The target was an ABM domain-containing protein from the SAR202 cluster.

Target sequence: MAHVLVKFSVESYAKWRPMFNANESFRAQAGCQSAQVFRDGNNPFEILVLFEWDELENARKFSTSPELKAAMEESGVKGEAQFNFLHEV

Starting antibody Fv, numbered sequentially along each chain: VH: EVKLEESGGGLVQPGGSMKLSCAASGFTSSSPFTNWVRQSPEKGLEWVAEIVVLRYRVAIYYAESVKERFTILRDDSKSSVYLQMNSLRAEDTGIYYCSRPVFHSERDIFFGMNVWGAGTTVTVSS VL: DIQMTQSPTSLSASVGETVTITCRTSENVEGLLTWYQQKQGKSPQVLVYNADNLADGVPSRFSGSGSGTQYSLKINSLQPEDFGTYYCQHTLSPPYTFGGGTKLEIK

In silico complex, binder last:
């Protein structure tokens, strides 16, 4: 099981969250196993998601897909997302 | 100016079928969400179903009480959403609304059902 | 499904009084809570969105508060036009359940 921590800004949490939910099956088809959502305690427009993925290679492919880029734009993600591809220690 | 109009309600016997329509006009075509909400004296407002139309995906959700009896359909050429209701029961009686969230500003966008039609009445009775 | 428990089910109050309606959720809804007012024979109208933001055109005597699993709608200095039914709804994820409603009657 691989982990990915993603950090990004959104224009509105209330807009972003339902669109994030609507893309769950899209992530699952790519190899995503679970997602845990956090809002930054100091900046409510900053979101962190801790994902579990079947393999880091699948997560890396997904992170650069045009489908993900479109989903992020549709949901009001601002700027670039920061991806951290992680191994548990 | 955004308007939603429901149609297709009426009287139907238990076990029967009915198809409701939700037609949108004005500037709501940018919202990917369309919801069905019903209202009865006993239960008040009850969320029924939602369709979300995104660039690469369509997601559809149903309340457990209507799952496998109701189906959302869409016709993109008419900017319309339909609710096909089968195996109707007395407890399905009520006023059916379609509603959409409409985003008002880029900085203060909220997800709440702020555009509603006037409703169409469904009566399931012997 | 997230259960929405709204209280009181009904209340009666005089013009000029202050009332509070509560909505408890079975799970944290992350502030994604909307309050609606419905007058007899009309569709619901948004009063408060995202727990504490007034919708455009809503009088300042209305206010929302809360977080996590507990939310409130407060109406200061009740007016005759405030009678009707009030509903809460979460929009965290489908199903977007409503509270059972609160009928407000003005004496």
């Amino acid at each position: 099981m691989a982990h990915v921590l993603v950090k990004f800004s959104v224009e509105s949490y209330a807009k972003w969250r339902p669109m994030f939910n609507a893309n769950e099956s899209f992530r699952a088809q790519a190899g995503c196993q679970s997602a845990q959502v956090f809002r930054d305690g100091n900046n409510p427009f900053e979101i962190l998601v801790l994902f579990e993925w079947d393999e880091l290679e699948n997560a890396r492919k997904f992170s650069t897909s045009p489908e993900l880029k479109a989903a992020m734009e549709e949901s009001g993600v601002k700027g670039e997302a920061q991806f951290n591809f992680l191994h548990e220690v | 100016e955004v308007k939603l109009e429901e149609s297709g309600g009426g009287l139907v016997q238990p076990g029967g079928s009915m198809k409701l329509s939700c037609a949108a006009s004005g500037f709501t075509s940018s919202s990917p969400f369309t919801n069905w909400v019903r209202q009865s004296p006993e239960k008040g407002l009850e969320w029924v179903a939602e369709i979300v139309v995104l660039r690469y995906r369509v997601a559809i959700y149903y309340a457990e009480s209507v799952k496998e009896r109701f189906t959302i359909l869409r016709d993109d050429s008419k900017s319309s959403v339909y609710l096909q209701m089968n195996s109707l029961r007395a407890e399905d009686t009520g006023i059916y609304y379609c509603s959409r969230p409409v985003f008002h500003s880029e900085r203060d966008i909220f997800f709440g059902m702020n555009v509603w039609g006037a409703g169409t009445t469904v009566t399931v009775s012997s | 499904d997230i259960q929405m428990t709204q209280s009181p089910t009904s209340l009666s109050a005089s013009v000029g009084e202050t009332v509070t309606i509560t909505c408890r959720t079975s799970e944290n809804v992350e502030g994604l809570l909307t309050w609606y007012q419905q007058k007899q024979g009309k569709s619901p109208q948004v009063l408060v969105y995202n727990a504490d933001n007034l919708a455009d055109g809503v009088p300042s005597r209305f206010s929302g508060s809360g977080s996590g699993t507990q939310y409130s709608l407060k109406i200061n200095s009740l007016q005759p036009e405030d009678f009707g039914t009030y509903y809460c709804q979460h929009t965290l994820s489908p199903p977007y359940t409503f509270g059972g409603g609160t009928k407000l009657e003005i004496k």

All structures and changes in binding were predicted by computation, and none was confirmed by measurement.

The mutant combining heavy-chain F103Y and light-chain L32R was predicted to be a severely compromised binder. F103 in CDR-H3 had rested against target K15, and L32 in CDR-L1 against target Y13, A14 and R17. The mutant could not be placed reliably. An arginine beside R17 may have been repelled, but the two substitutions could not be judged separately.

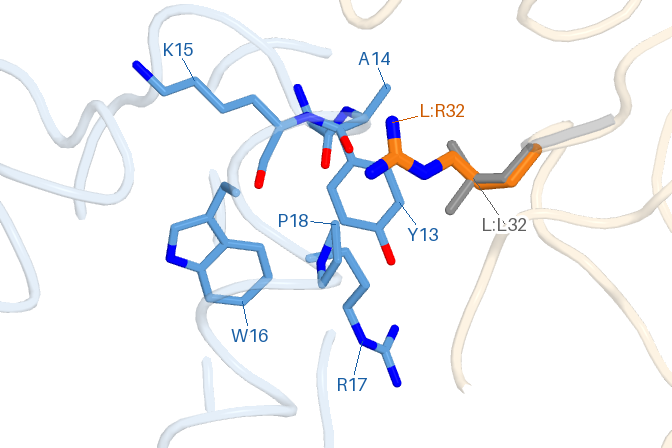
Light-chain L32R, overlaid on the earlier pose near target Y13, A14 and R17, with the old side chain gray, the new one orange and target residues blue. Dashes in these pictures mark polar contacts in a single prediction; the description keeps to bonds found in a majority of the models.

For heavy-chain L54Y with light-chain L92V, the predicted outlook was strongly negative. L54 in CDR-H2 had only grazed target A22, N23 and E74, while L92 in CDR-L3 lay against target R17 and hydrogen-bonded to N21 through its backbone. No dependable complex emerged. Tyrosine might have been too bulky, or valine too short.

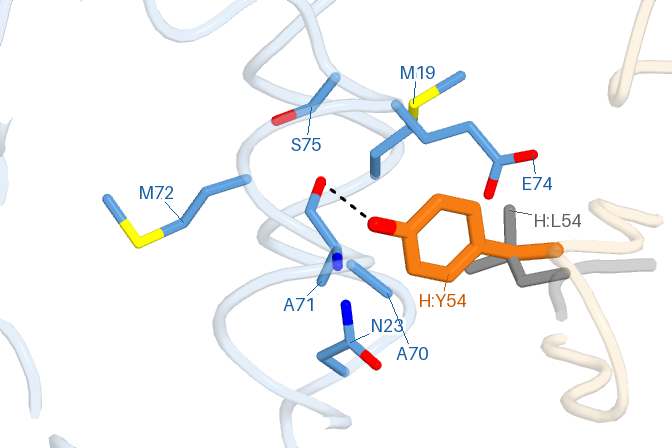
Heavy-chain L54Y near target M19, N23 and E74.

The heavy-chain E106S change seemed to do little to predicted binding. This CDR-H3 glutamate had just brushed target E11, and serine made no lasting contact. Heavy-chain R57 gained a hydrogen bond to the backbone of target A22, with no evident benefit. Position 106 appeared peripheral, and the starting design remained the incumbent.

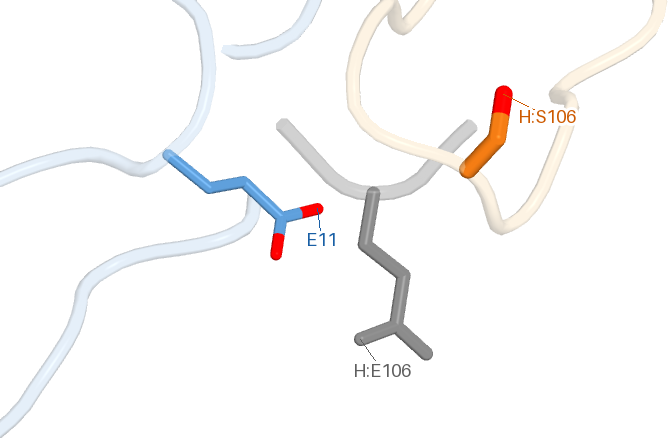
Heavy-chain E106S beside target E11.

Following heavy-chain Y56N and E106F plus light-chain L32I, the antibody was expected to bind far less tightly. Its placement became uncertain. Y56 in CDR-H2 had lain across target E67 and A70, a surface that asparagine would cover poorly. However, the new ring near target E11 or the altered branching at light-chain 32 could also have been responsible.

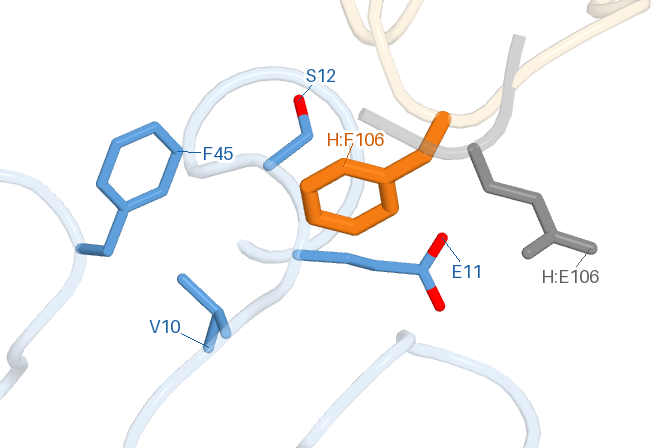
Heavy-chain E106F, overlaid on the earlier pose near target E11, S12 and F45.

When introduced alone, heavy-chain I109V had essentially no effect on predicted binding. Valine preserved this CDR-H3 position's backbone hydrogen bond to target S12 and its contact with K15, and also leaned on S12. Elsewhere, heavy-chain R57 bonded to the target A22 backbone, and heavy-chain P32 left target M19. Isoleucine's extra carbon seemed dispensable, and the incumbent stayed.

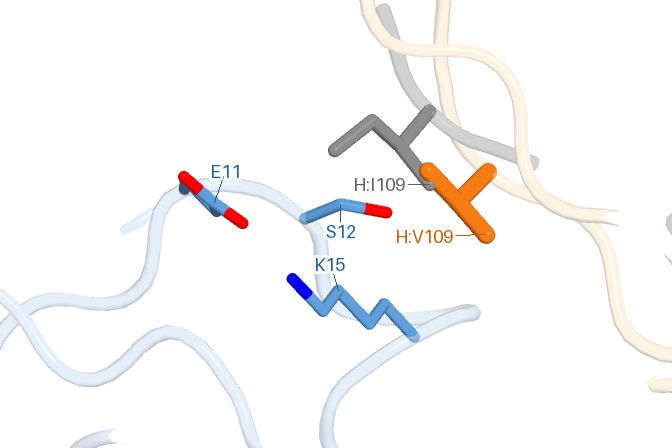
Heavy-chain I109V with target E11, S12 and K15.

Modelled binding after heavy-chain R57K and F103L deteriorated sharply. R57 in CDR-H2 had hydrogen-bonded to target S25 and rested on F26, while F103 contacted target K15. Lysine kept the charge and leucine the hydrophobicity, yet no convincing arrangement was found. The shape of one or both side chains may have mattered.

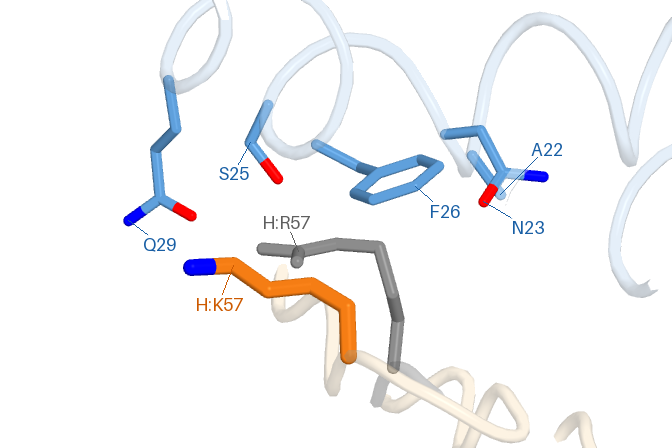
Heavy-chain R57K near target A22, S25 and F26.

The heavy-chain mutant R55S, I109V and F111Q behaved computationally as a much poorer binder. R55 in CDR-H2 had touched target A70 and bonded to E74 through its backbone, and F111 in CDR-H3 had covered target A14 and P18. The mutant had no well-defined pose. Since I109V alone was tolerated, suspicion fell on the other substitutions, both of which sacrificed packing surface.

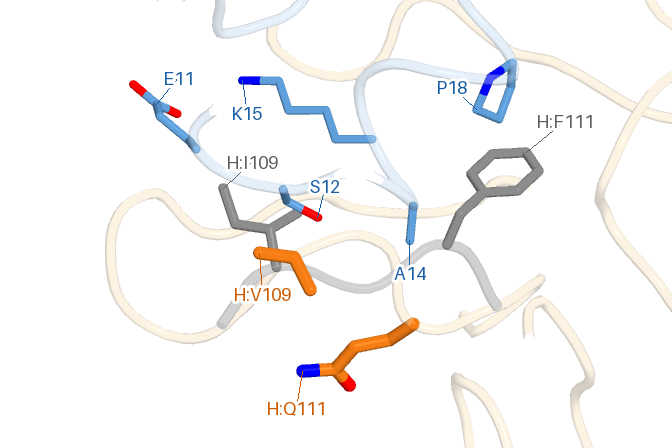
Heavy-chain I109V and F111Q near target S12, A14, K15 and P18.

With heavy-chain F33Y and light-chain L32K and L92P, the computed outlook was very unfavorable. F33 in CDR-H1 had sat on target P18 and M19, and the new contacts could not be established. Each substitution carried a risk: a hydroxyl against a nonpolar patch, a positive charge near target R17, and a proline constraining the backbone that bonded to target N21.

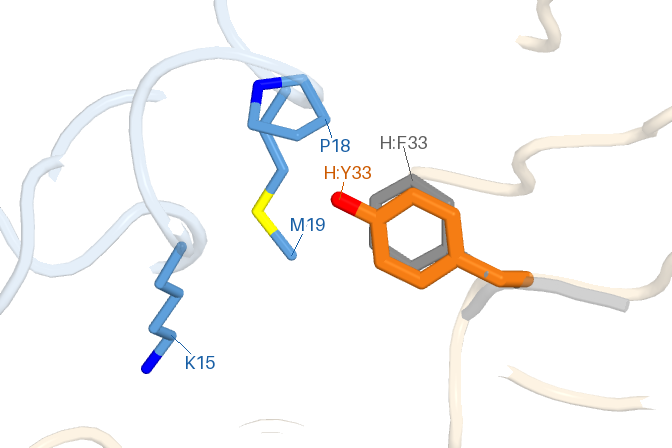
Heavy-chain F33Y with target K15, P18 and M19.

Heavy-chain L54K together with light-chain L32W seemed to hurt predicted binding badly. Again, the complex was too uncertain to interpret. Lysine brought charge to the edge of the site near target A22, N23 and E74, while tryptophan may have crowded target Y13, A14 and R17.

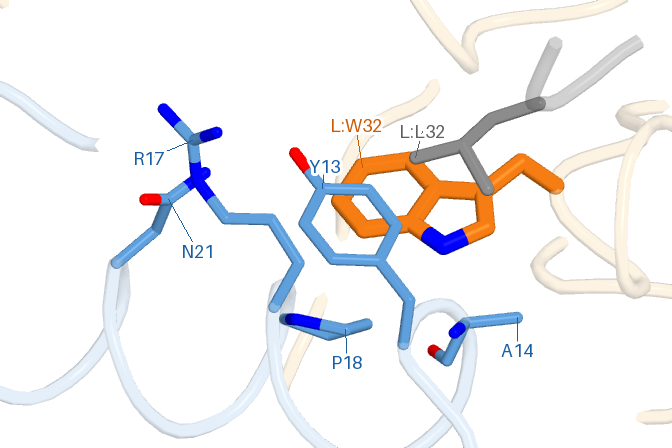
Light-chain L32W near target Y13, A14 and R17.

Following heavy-chain I109M and F111W, the antibody was expected to bind more tightly. The contacts did not explain this. Methionine lost the backbone bond to target S12 and the packing against K15, merely skimming E11 and S12. Tryptophan held no persistent contact, whereas phenylalanine had covered target A14 and P18. Neither substitution could be credited alone, and both entered the new incumbent.

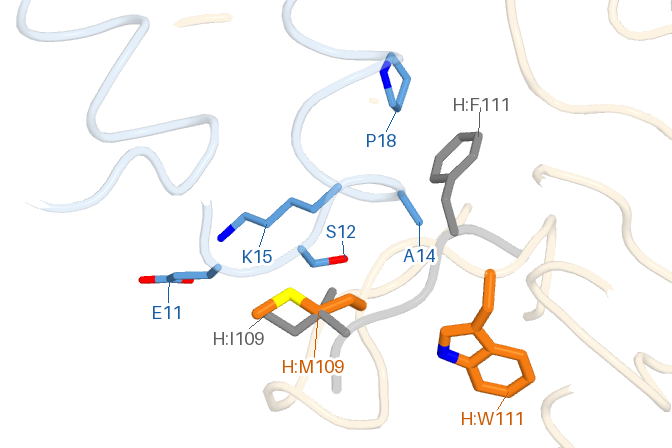
Heavy-chain I109M and F111W near target E11, S12, A14, K15 and P18.

When introduced into this incumbent, heavy-chain F33R greatly impaired predicted binding. The ring's contact with target P18 and M19 gave way to no trustworthy pose. This single substitution suggested that a flexible, charged side chain was a poor partner for the nonpolar faces of proline and methionine.

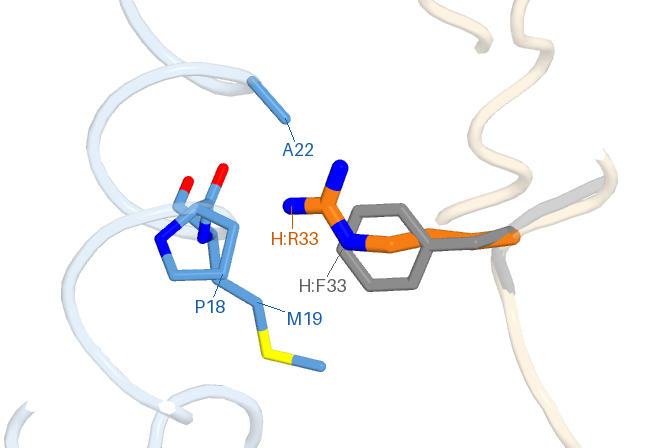
Heavy-chain F33R, overlaid on the earlier pose near target P18, M19 and A22.

Computed binding after heavy-chain F33Y, R55F and A59E fell steeply. The original residues had met target P18 and M19, A70 and E74, and A22, respectively, but the mutant could not be positioned with confidence. Glutamate might have fitted poorly where the small A59 of CDR-H2 met target A22, although either new ring could have contributed.

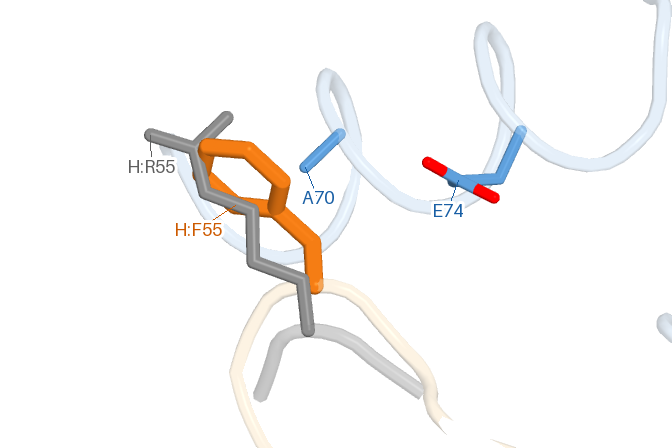
Heavy-chain R55F beside target A70 and E74.

The heavy-chain F33N mutant was predicted to be a weaker binder. Asparagine failed to maintain contact with target P18 and M19. Heavy-chain P32 and A59 and light-chain L32 also let go of target M19, A22 and Y13, respectively. Heavy-chain Y61 gained packing and a backbone bond at target A22, and light-chain S93 reached target N21, apparently without compensating. As with F33R, the likely lesson was that this patch needed hydrophobic cover.

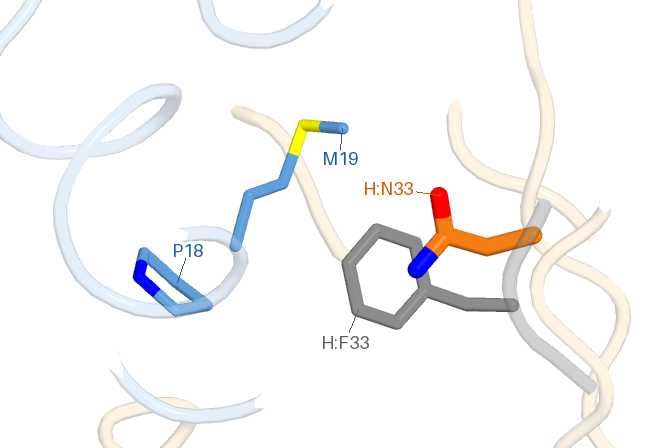
Heavy-chain F33N with target P18 and M19.

For heavy-chain R57N, the predicted outlook was positive. In the incumbent, arginine had rested on target N23 and F26. Asparagine instead hydrogen-bonded to the backbone of target A22. A compact amide may have suited this helix surface better than a long, flexible cation. R57N was carried forward into the new incumbent.

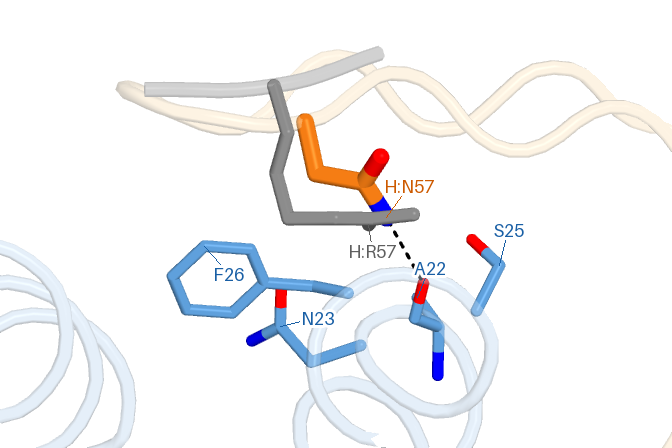
Heavy-chain R57N with target A22, N23, S25 and F26.

The heavy-chain changes R55L, Y56F and V58T seemed to help modelled binding. Leucine retained the contact with target A70 and the backbone bond to E74, and added packing against E74. Phenylalanine kept target E67 and A70 and also reached F26. Position 58 had no stable target contact before or after. Nearby, heavy-chain L54 settled on target A22 and N57 bonded to target S25, while heavy-chain P32 lost target M19. A more hydrophobic CDR-H2 plausibly fitted these helices better, though no substitution was tested alone. All three joined the incumbent.

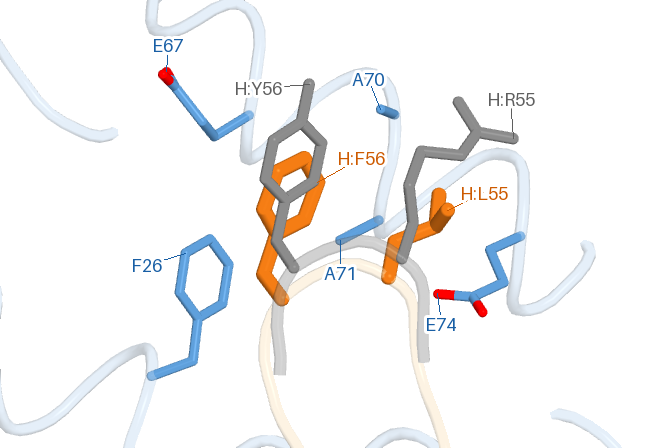
Heavy-chain Y56F and R55L with target F26, E67, A70 and E74.

Following heavy-chain N114D, the antibody was expected to bind less tightly. Neither residue at this CDR-H3 position held contact with the target, and heavy-chain M109 even gained a backbone bond to target S12. The contacts left the decline unexplained, although the added charge may have disturbed the loop. The incumbent was retained.

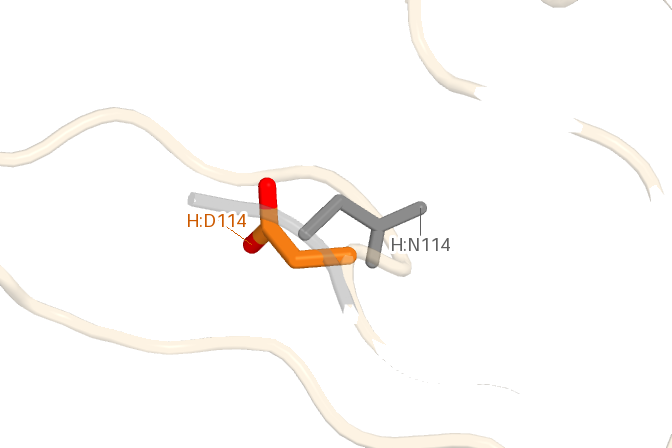
Heavy-chain N114D, with no target residue close enough to be drawn.

The best design overall thus carried heavy-chain R55L, Y56F, R57N, V58T, I109M and F111W, with an unchanged light chain. It had a confidently modelled interface and was predicted to bind far better than the starting antibody.

Final sequence: VH: EVKLEESGGGLVQPGGSMKLSCAASGFTSSSPFTNWVRQSPEKGLEWVAEIVVLLFNTAIYYAESVKERFTILRDDSKSSVYLQMNSLRAEDTGIYYCSRPVFHSERDMFWGMNVWGAGTTVTVSS VL: DIQMTQSPTSLSASVGETVTITCRTSENVEGLLTWYQQKQGKSPQVLVYNADNLADGVPSRFSGSGSGTQYSLKINSLQPEDFGTYYCQHTLSPPYTFGGGTKLEIK

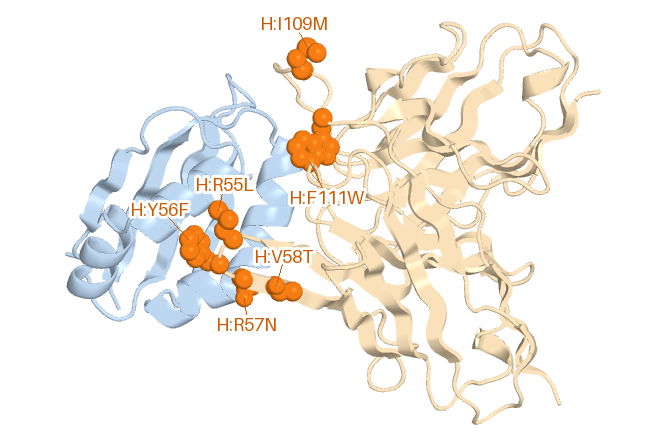
The whole final complex, with the target pale blue, the binder pale orange and side chains differing from the start as orange spheres.

The predictions favored hydrophobic cover over the target's helices. The clearest case was heavy-chain F33 on target P18 and M19, where both a charged and a small polar replacement fared worse. In CDR-H2, they favored aliphatic V52, L54 and A59 around target A22, L55 against A70 and E74, and the F56 ring against F26, E67 and A70. Position 57 was best served by a short amide bonding to target S25 and the A22 backbone.

In the final model, heavy-chain aromatics F103 and W111 both lay against target K15. Light-chain E30 provided an acidic partner for target R17 and a hydrogen bond to Y13, while light-chain leucines 32 and 92 covered Y13, A14 and R17, with the backbone of 92 bonding to N21. Heavy-chain D108 remained near the like-charged target E11, an untested possible liability.

The predictions argued against polar or charged replacements for heavy-chain F33, and against aspartate at heavy-chain 114. They also counseled caution with the two light-chain leucines, although these were only ever replaced alongside other substitutions.